Student: The target is a NUDIX hydrolase from Rhodospirillales: MLRPRPVEQSCVVPYRMTETGMEFALITSRNTGRWIVPKGTVEPNMTPAASAAKEALEEAGLLGETGTEPLGEYFYSKFGRVYRVEIYPLLVTRELDDWDEKRFRKREWVGAADALFRITETLVQDAIRLLAETDGHIASPPR

The starting minibinder is: MVKLKVSRRMRREIARFFRPEDRDTVLAELLKILSFVTKPQVSVELTVRGRSYGFKFNRDGEGNYSLMKITPQS

Predicted starting complex, target first:
């Protein structure tokens, strides 16, 4: 019996730099209300980074510069299916006041400590720590 | 062929976190996931009886994976 390949997903960790430090944009899950990052299935004919950027626009109303290198990846299993998630940084440069999923999701900017408290996925927490420890330099393109 | 190494310490942690009837299923699911992995460091999340657990693995130079850590999620 052929083993099905993982469902490919990607997410972004949206961040910005402020005078008081780095902040992260979190959204609520539609089903449970838990705090999460924008994530979705990688669309055909898109890179994982571009697909994650599209999810950030649709789910969170966020636009910016998405890194081309993932910060990490993790796997999970649900309903007999294996999923592979790649995690990308998103330096947010623009927030929309109205976006596709605004009716279903809250969006909130929080500092690193609060983000780490709210986010439960260990690899997303690791990505948040990495961005905060490097002040975003791991994600920024060279000048 | 993917091989998974589990130390005596990690076998004790598996025994602490999981019922005897679930342990073979957990290990089998981890092996299944590891067969898709291409990187030397891997994180996996599984839900067992409604509770989530994180597993971290390192791959050695021979392609064998060692289970390094189990973390219960809230």
């Amino acid at each position: 019996m052929l083993r099905p390949r993982p469902v490919e997903q990607s997410c972004v960790v949206p961040y910005r730099m402020t005078e008081t430090g780095m902040e992260f944009a979190l959204i609520t899950s539609r089903n449970t209300g838990r705090w999460i990052v924008p994530k979705g299935t990688v669309e055909p004919n898109m890179t994982p980074a571009a697909s994650a950027a599209k999810e950030a626009l649709e789910e969170a109303g966020l636009l910016g510069e998405t890194g081309t290198e993932p910060l990490g990846e993790y796997f999970y299993s649900k309903f007999g299916r294996v999923y592979r998630v790649e995690i990308y940084p998103l330096l947010v440069t623009r927030e929309l006041d109205d976006w596709d999923e605004k009716r279903f999701r809250k969006r909130e900017w929080v500092g690193a400590a609060d983000a780490l408290f709210r986010i439960t996925e260990t690899l997303v927490q690791d990505a948040i720590r990495l961005l905060a420890e490097t002040d975003g330099h791991i994600a920024s393109p060279p000048r | 062929m993917v091989k998974l190494k589990v130390s005596r310490r990690m076998r004790r942690e598996i025994a602490r976190f999981f019922r005897p009837e679930d342990r073979d299923t957990v290990l089998a699911e981890l092996l299944k996931i590891l067969s898709f992995v291409t990187k030397p460091q891997v994180s996996v999340e599984l839900t067992v009886r409604g509770r989530s657990y994180g597993f971290k693995f390192n791959r050695d130079g021979e392609g064998n994976y060692s289970l390094m850590k189990i973390t219960p999620q809230s």

Where do they meet?

Tutor: Mainly along the target strand running from Glu73 to Ser77. The binder's second strand pairs with it, while the binder's second helix covers target Phe75 and Val82 and reaches toward Arg3. Target Thr122, Leu123 and Asp126 form a helical flank. Every structure and outcome here is a model's prediction, not a measurement.

Student: What happens with leucine in place of Glu29, methionine in place of Ile33 and glutamate in place of Ser43?

Tutor: This step scores below the start. Originally, helix residues Glu29 and Ile33 hydrogen-bond to target Ser77 and rest on Phe75 and Val82, respectively, while strand residue Ser43 pairs with Phe75. The variant has no reliable placement, so the cause is unclear.

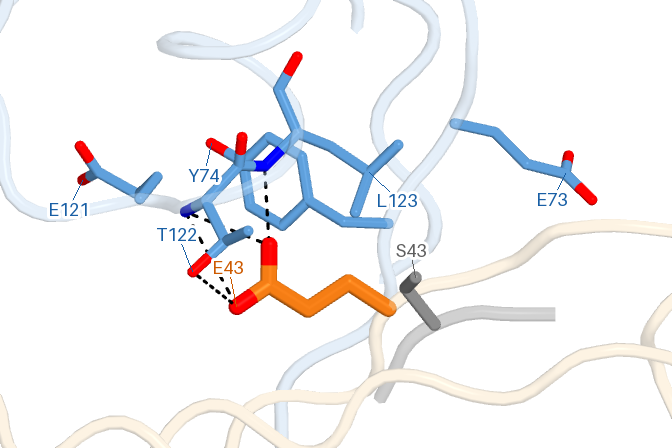
Glutamate in place of Ser43 near target Tyr74 and Leu123, with the old side chain gray, the new one orange and target residues blue. Each close-up shows one of several predicted models, with close polar atoms joined by dashes; the description keeps to bonds found in a majority of the models.

Student: What about phenylalanine in place of Lys32 and leucine in place of Glu45?

Tutor: Together they are predicted to strengthen binding greatly, and they become the baseline. On the helix, Lys32 only grazes the target, whereas Phe32 lies against Arg3 and Val82. On the strand, Leu45 keeps the backbone bond to target Phe75, adds one to Ser77 and touches Tyr76. Binder Glu29 also gains a salt bridge to Arg3. Burying more nonpolar surface probably helps, though neither substitution is tested alone.

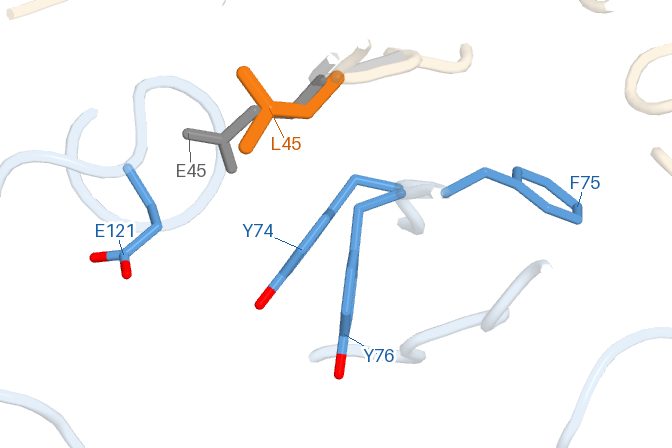
Leucine in place of Glu45, beside target Phe75 and Tyr76.

Student: Methionine in place of Phe32, leucine in place of Phe36 and isoleucine in place of Leu45?

Tutor: The design scores far below the baseline. Met32 and Ile45 keep their predecessors' partners, but on the helix Leu36 loses target Arg5 and Phe75, keeping Pro6 and picking up Val82. The two aromatic rings may fill this surface better.

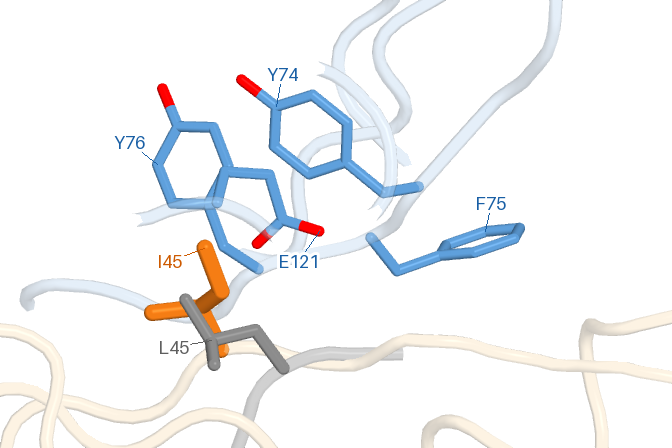
Isoleucine in place of Leu45, beside target Tyr74 and Tyr76.

Student: Arginine in place of Ile33 and asparagine in place of Lys39?

Tutor: By the model, that is less likely to bind. Ile33's contacts with target Phe75 and Val82 disappear, as do loop residue Lys39's hold on Glu73 and salt bridge to Glu86. The binder docks differently, perhaps because a charge suits that nonpolar patch poorly.

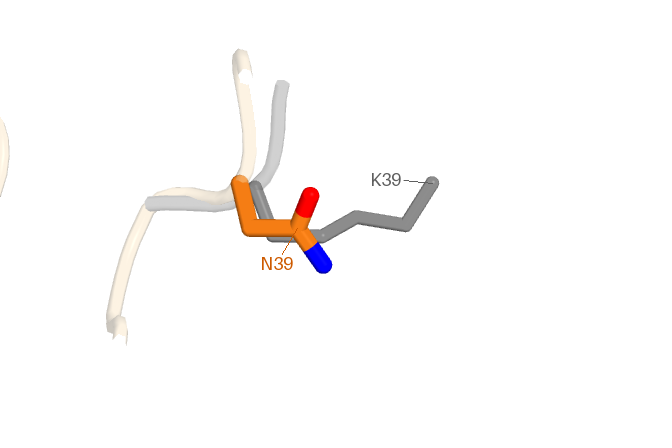
Asparagine in place of Lys39, with the old binder laid onto the new pose and no target residue near enough to draw.

Student: And just isoleucine in place of Val37?

Tutor: It is predicted to weaken binding sharply. Both side chains touch target Phe75 from the binder's loop, so the contacts don't explain it. There may be little room for an extra carbon.

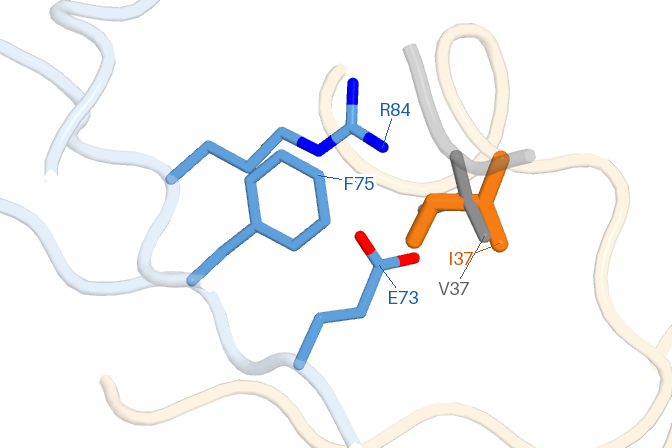
Isoleucine in place of Val37, near target Phe75 and Arg84.

Student: Isoleucine in place of Val42, with glutamate in place of Leu45?

Tutor: That pair scores below the baseline. Val42, on the strand, sits against target Glu73 and Phe75, but Ile42 makes no lasting contact. Glu45 keeps leucine's contacts, which points tentatively to position 42.

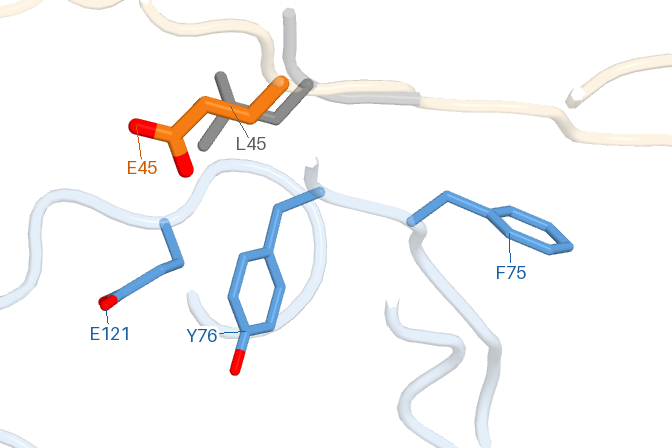
Glutamate in place of Leu45, near target Tyr76 and Glu121.

Student: How does tryptophan in place of Glu29 fare?

Tutor: The model makes it far less likely to bind. The ring lies on target Ser77, Gly80 and Val82, but the salt bridge to Arg3 and hydrogen bond to Ser77 are gone. Added packing apparently cannot replace these polar links.

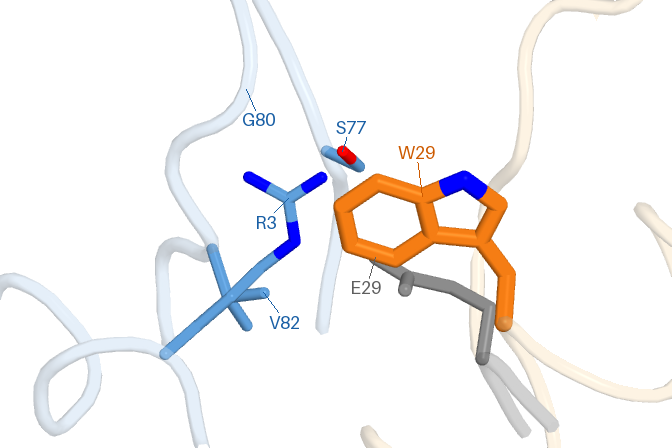
Tryptophan in place of Glu29, among target Arg3, Ser77, Gly80 and Val82.

Student: Tyrosine in place of Val37 and arginine in place of Val42?

Tutor: Predicted binding weakens greatly. Both valines touch target Phe75, while neither replacement settles against the target, and the pose changes. Bulky side chains plausibly do not fit here.

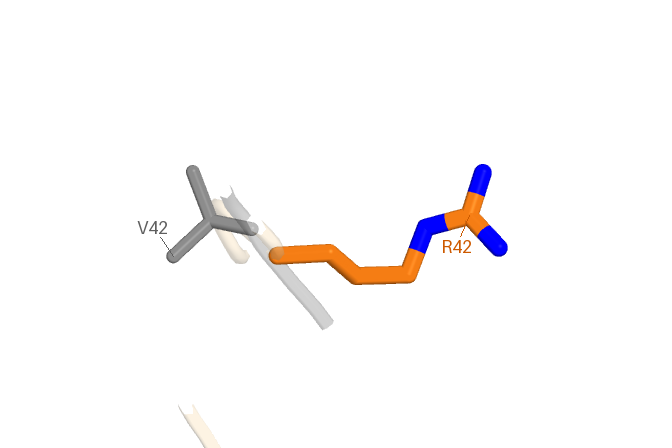
Arginine in place of Val42, with the old binder laid onto the new pose and no target residue within drawing range.

Student: What of isoleucine in place of Glu29?

Tutor: It scores far below the baseline, and the model cannot place the binder confidently. Like tryptophan, isoleucine has no charge to offer target Arg3, which strengthens the case for an acid here.

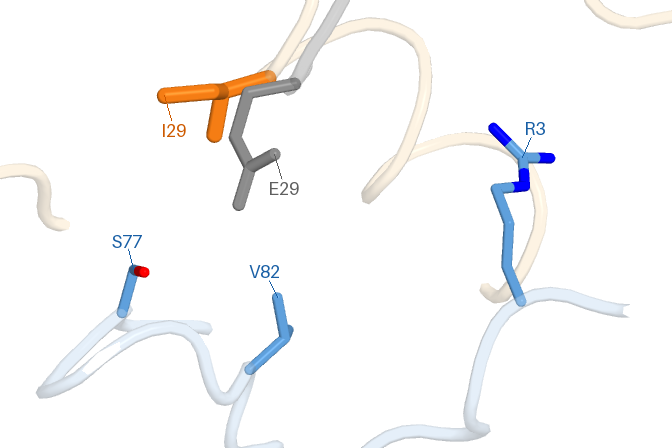
Isoleucine in place of Glu29, near target Arg3 and Ser77.

Student: Methionine in place of Ile33 and tyrosine in place of Ser43?

Tutor: This step is predicted to weaken binding. Met33 keeps target Phe75 and Val82 and adds Ser77. Tyr43 retains the strand pairing and Leu123, and adds Tyr74 and Thr122. The contacts offer no explanation, but they show that touching more need not mean fitting better.

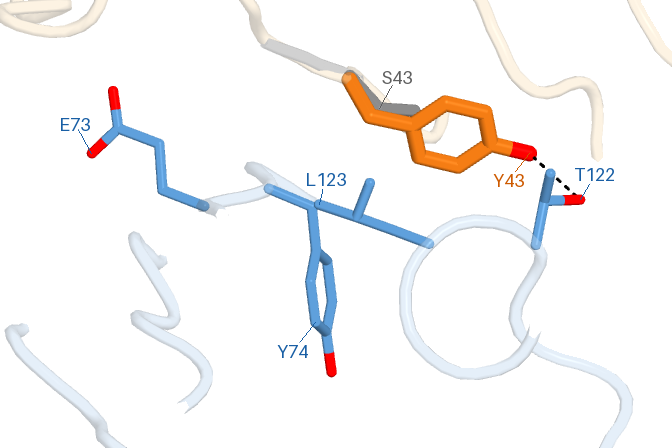
Tyrosine in place of Ser43, near target Tyr74, Thr122 and Leu123.

Student: Isoleucine in place of Thr38 and glutamate in place of Lys56?

Tutor: The result scores below the baseline. In the loop, Thr38's faint contact with target Glu73 vanishes. On the third strand, Glu56 hydrogen-bonds to target Thr122 but forfeits lysine's salt bridge to Asp126, a likely cost of reversing the charge. Binder Phe36 also loses Phe75.

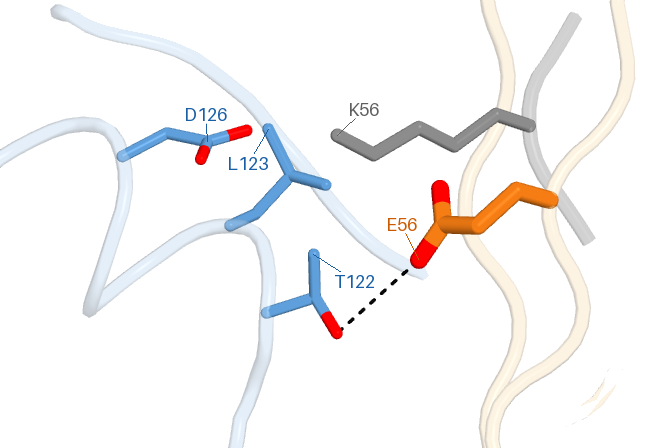
Glutamate in place of Lys56, near target Thr122 and Asp126.

Student: Arginine in place of Lys39, methionine in place of Gln41 and tryptophan in place of Leu45?

Tutor: This combination is more likely to bind, by the model, and all three carry forward. Trp45 keeps the strand pairing and target Tyr76, and both touches and hydrogen-bonds to Glu121, as its broad ring and NH allow. Arg39 retains target Glu73 and Glu86 and adds Pro70, though it approaches the like-charged Arg84. On the strand, Met41 makes only marginal contact, as glutamine does. The credit cannot be divided.

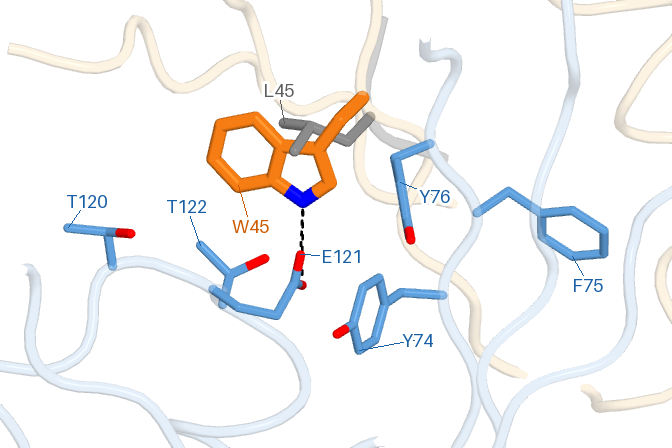
Tryptophan in place of Leu45, near target Tyr76, Thr120 and Glu121.

Student: Threonine in place of Val42?

Tutor: It scores above the baseline and is kept. Threonine is about valine's size but carries a hydroxyl, and it trades packing on target Glu73 and Phe75 for a hydrogen bond to Glu73's backbone. Its neighbours adjust too: Arg39 moves from target Pro70 to Gly72, Ser43 leaves Thr122 and Leu123 to bond with Glu121, and Trp45 reaches Thr120.

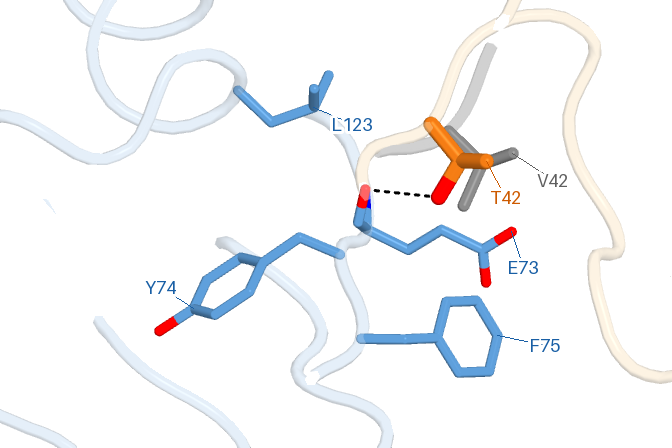
Threonine in place of Val42, beside target Glu73 and Phe75.

Student: Then isoleucine in place of Thr42?

Tutor: A large weakening of binding is predicted. Ile42 touches target Glu73 without the hydrogen bond, and the neighbours' new contacts with Gly72, Glu121 and Thr120 are lost. This position seems to prefer something small and polar.

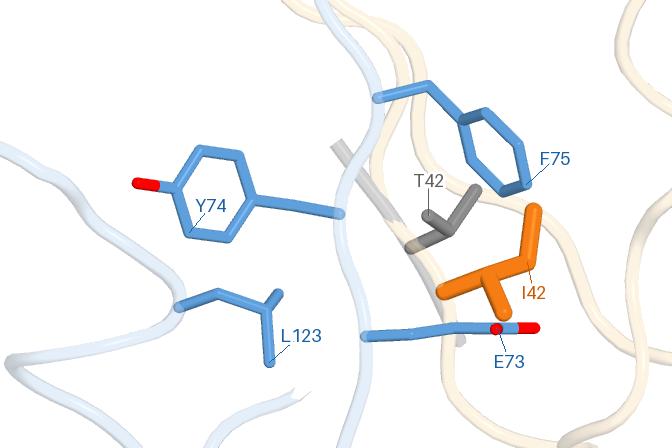
Isoleucine in place of Thr42, beside target Glu73 and Phe75.

Student: Aspartate in place of Phe32 and asparagine in place of Arg39?

Tutor: That design is much less likely to bind, by the model. Asp32 forms a salt bridge with target Arg3 but gives up Val82. Asn39 keeps target Gly72 and Glu73 and bonds to Pro70's backbone, while binder Trp45 loses Ser77 and Thr120. Removing the ring and loosening the strand pairing may outweigh the new polar bonds.

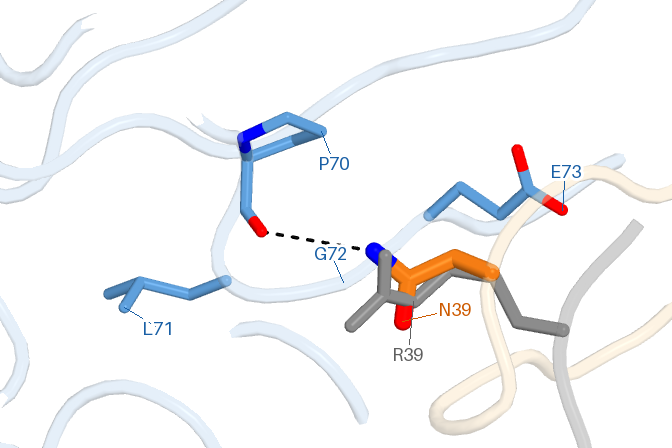
Asparagine in place of Arg39, near target Pro70, Gly72 and Glu73.

Student: Isoleucine in place of Phe36 and alanine in place of Val44?

Tutor: They score far below the baseline, with no dependable pose. Phe36 spans target Arg5, Pro6 and Phe75, whereas strand residue Val44 only brushes Phe75. Losing the ring is the likelier cause, though that is not isolated.

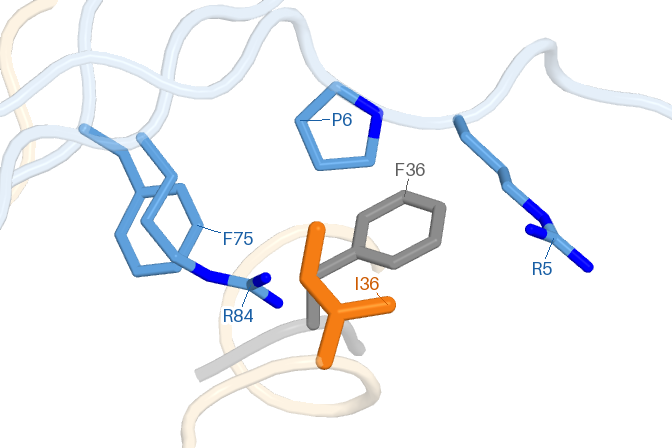
Isoleucine in place of Phe36, near target Arg5, Pro6 and Phe75.

Student: Which design comes out best overall?

Tutor: The one carrying Phe32, Arg39, Met41, Thr42 and Trp45, which scores far above the start and has a confidently predicted interface: MVKLKVSRRMRREIARFFRPEDRDTVLAELLFILSFVTRPMTSVWLTVRGRSYGFKFNRDGEGNYSLMKITPQS

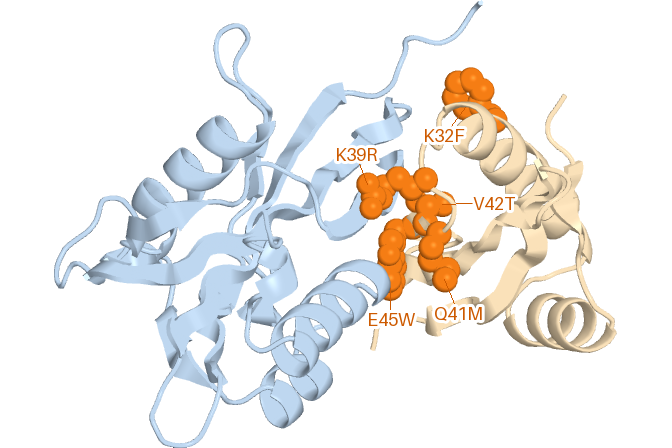
The final complex, with the target pale blue, the binder pale orange and side chains that differ from the start as orange spheres.

Student: So what does this target want from a binder?

Tutor: The predictions favor a strand paired with target Phe75 and Ser77, with small polar residues at binder positions 42 and 43 and tryptophan at 45 reaching Tyr76 and Glu121. They favor nonpolar cover for target Phe75, Val82 and the N-terminal loop: aromatic rings at 32 and 36, isoleucine at 33 and valine at 37. Around that core, they favor Glu29 facing target Arg3, Lys56 facing Asp126, and a long basic side chain at 39 beside Glu73.

They disfavor removing the acid at 29 and adding bulk at 37 or 42. Less certainly, since those substitutions come in groups, they also disfavor losing either ring, enlarging Ser43 or reversing the charge at 56.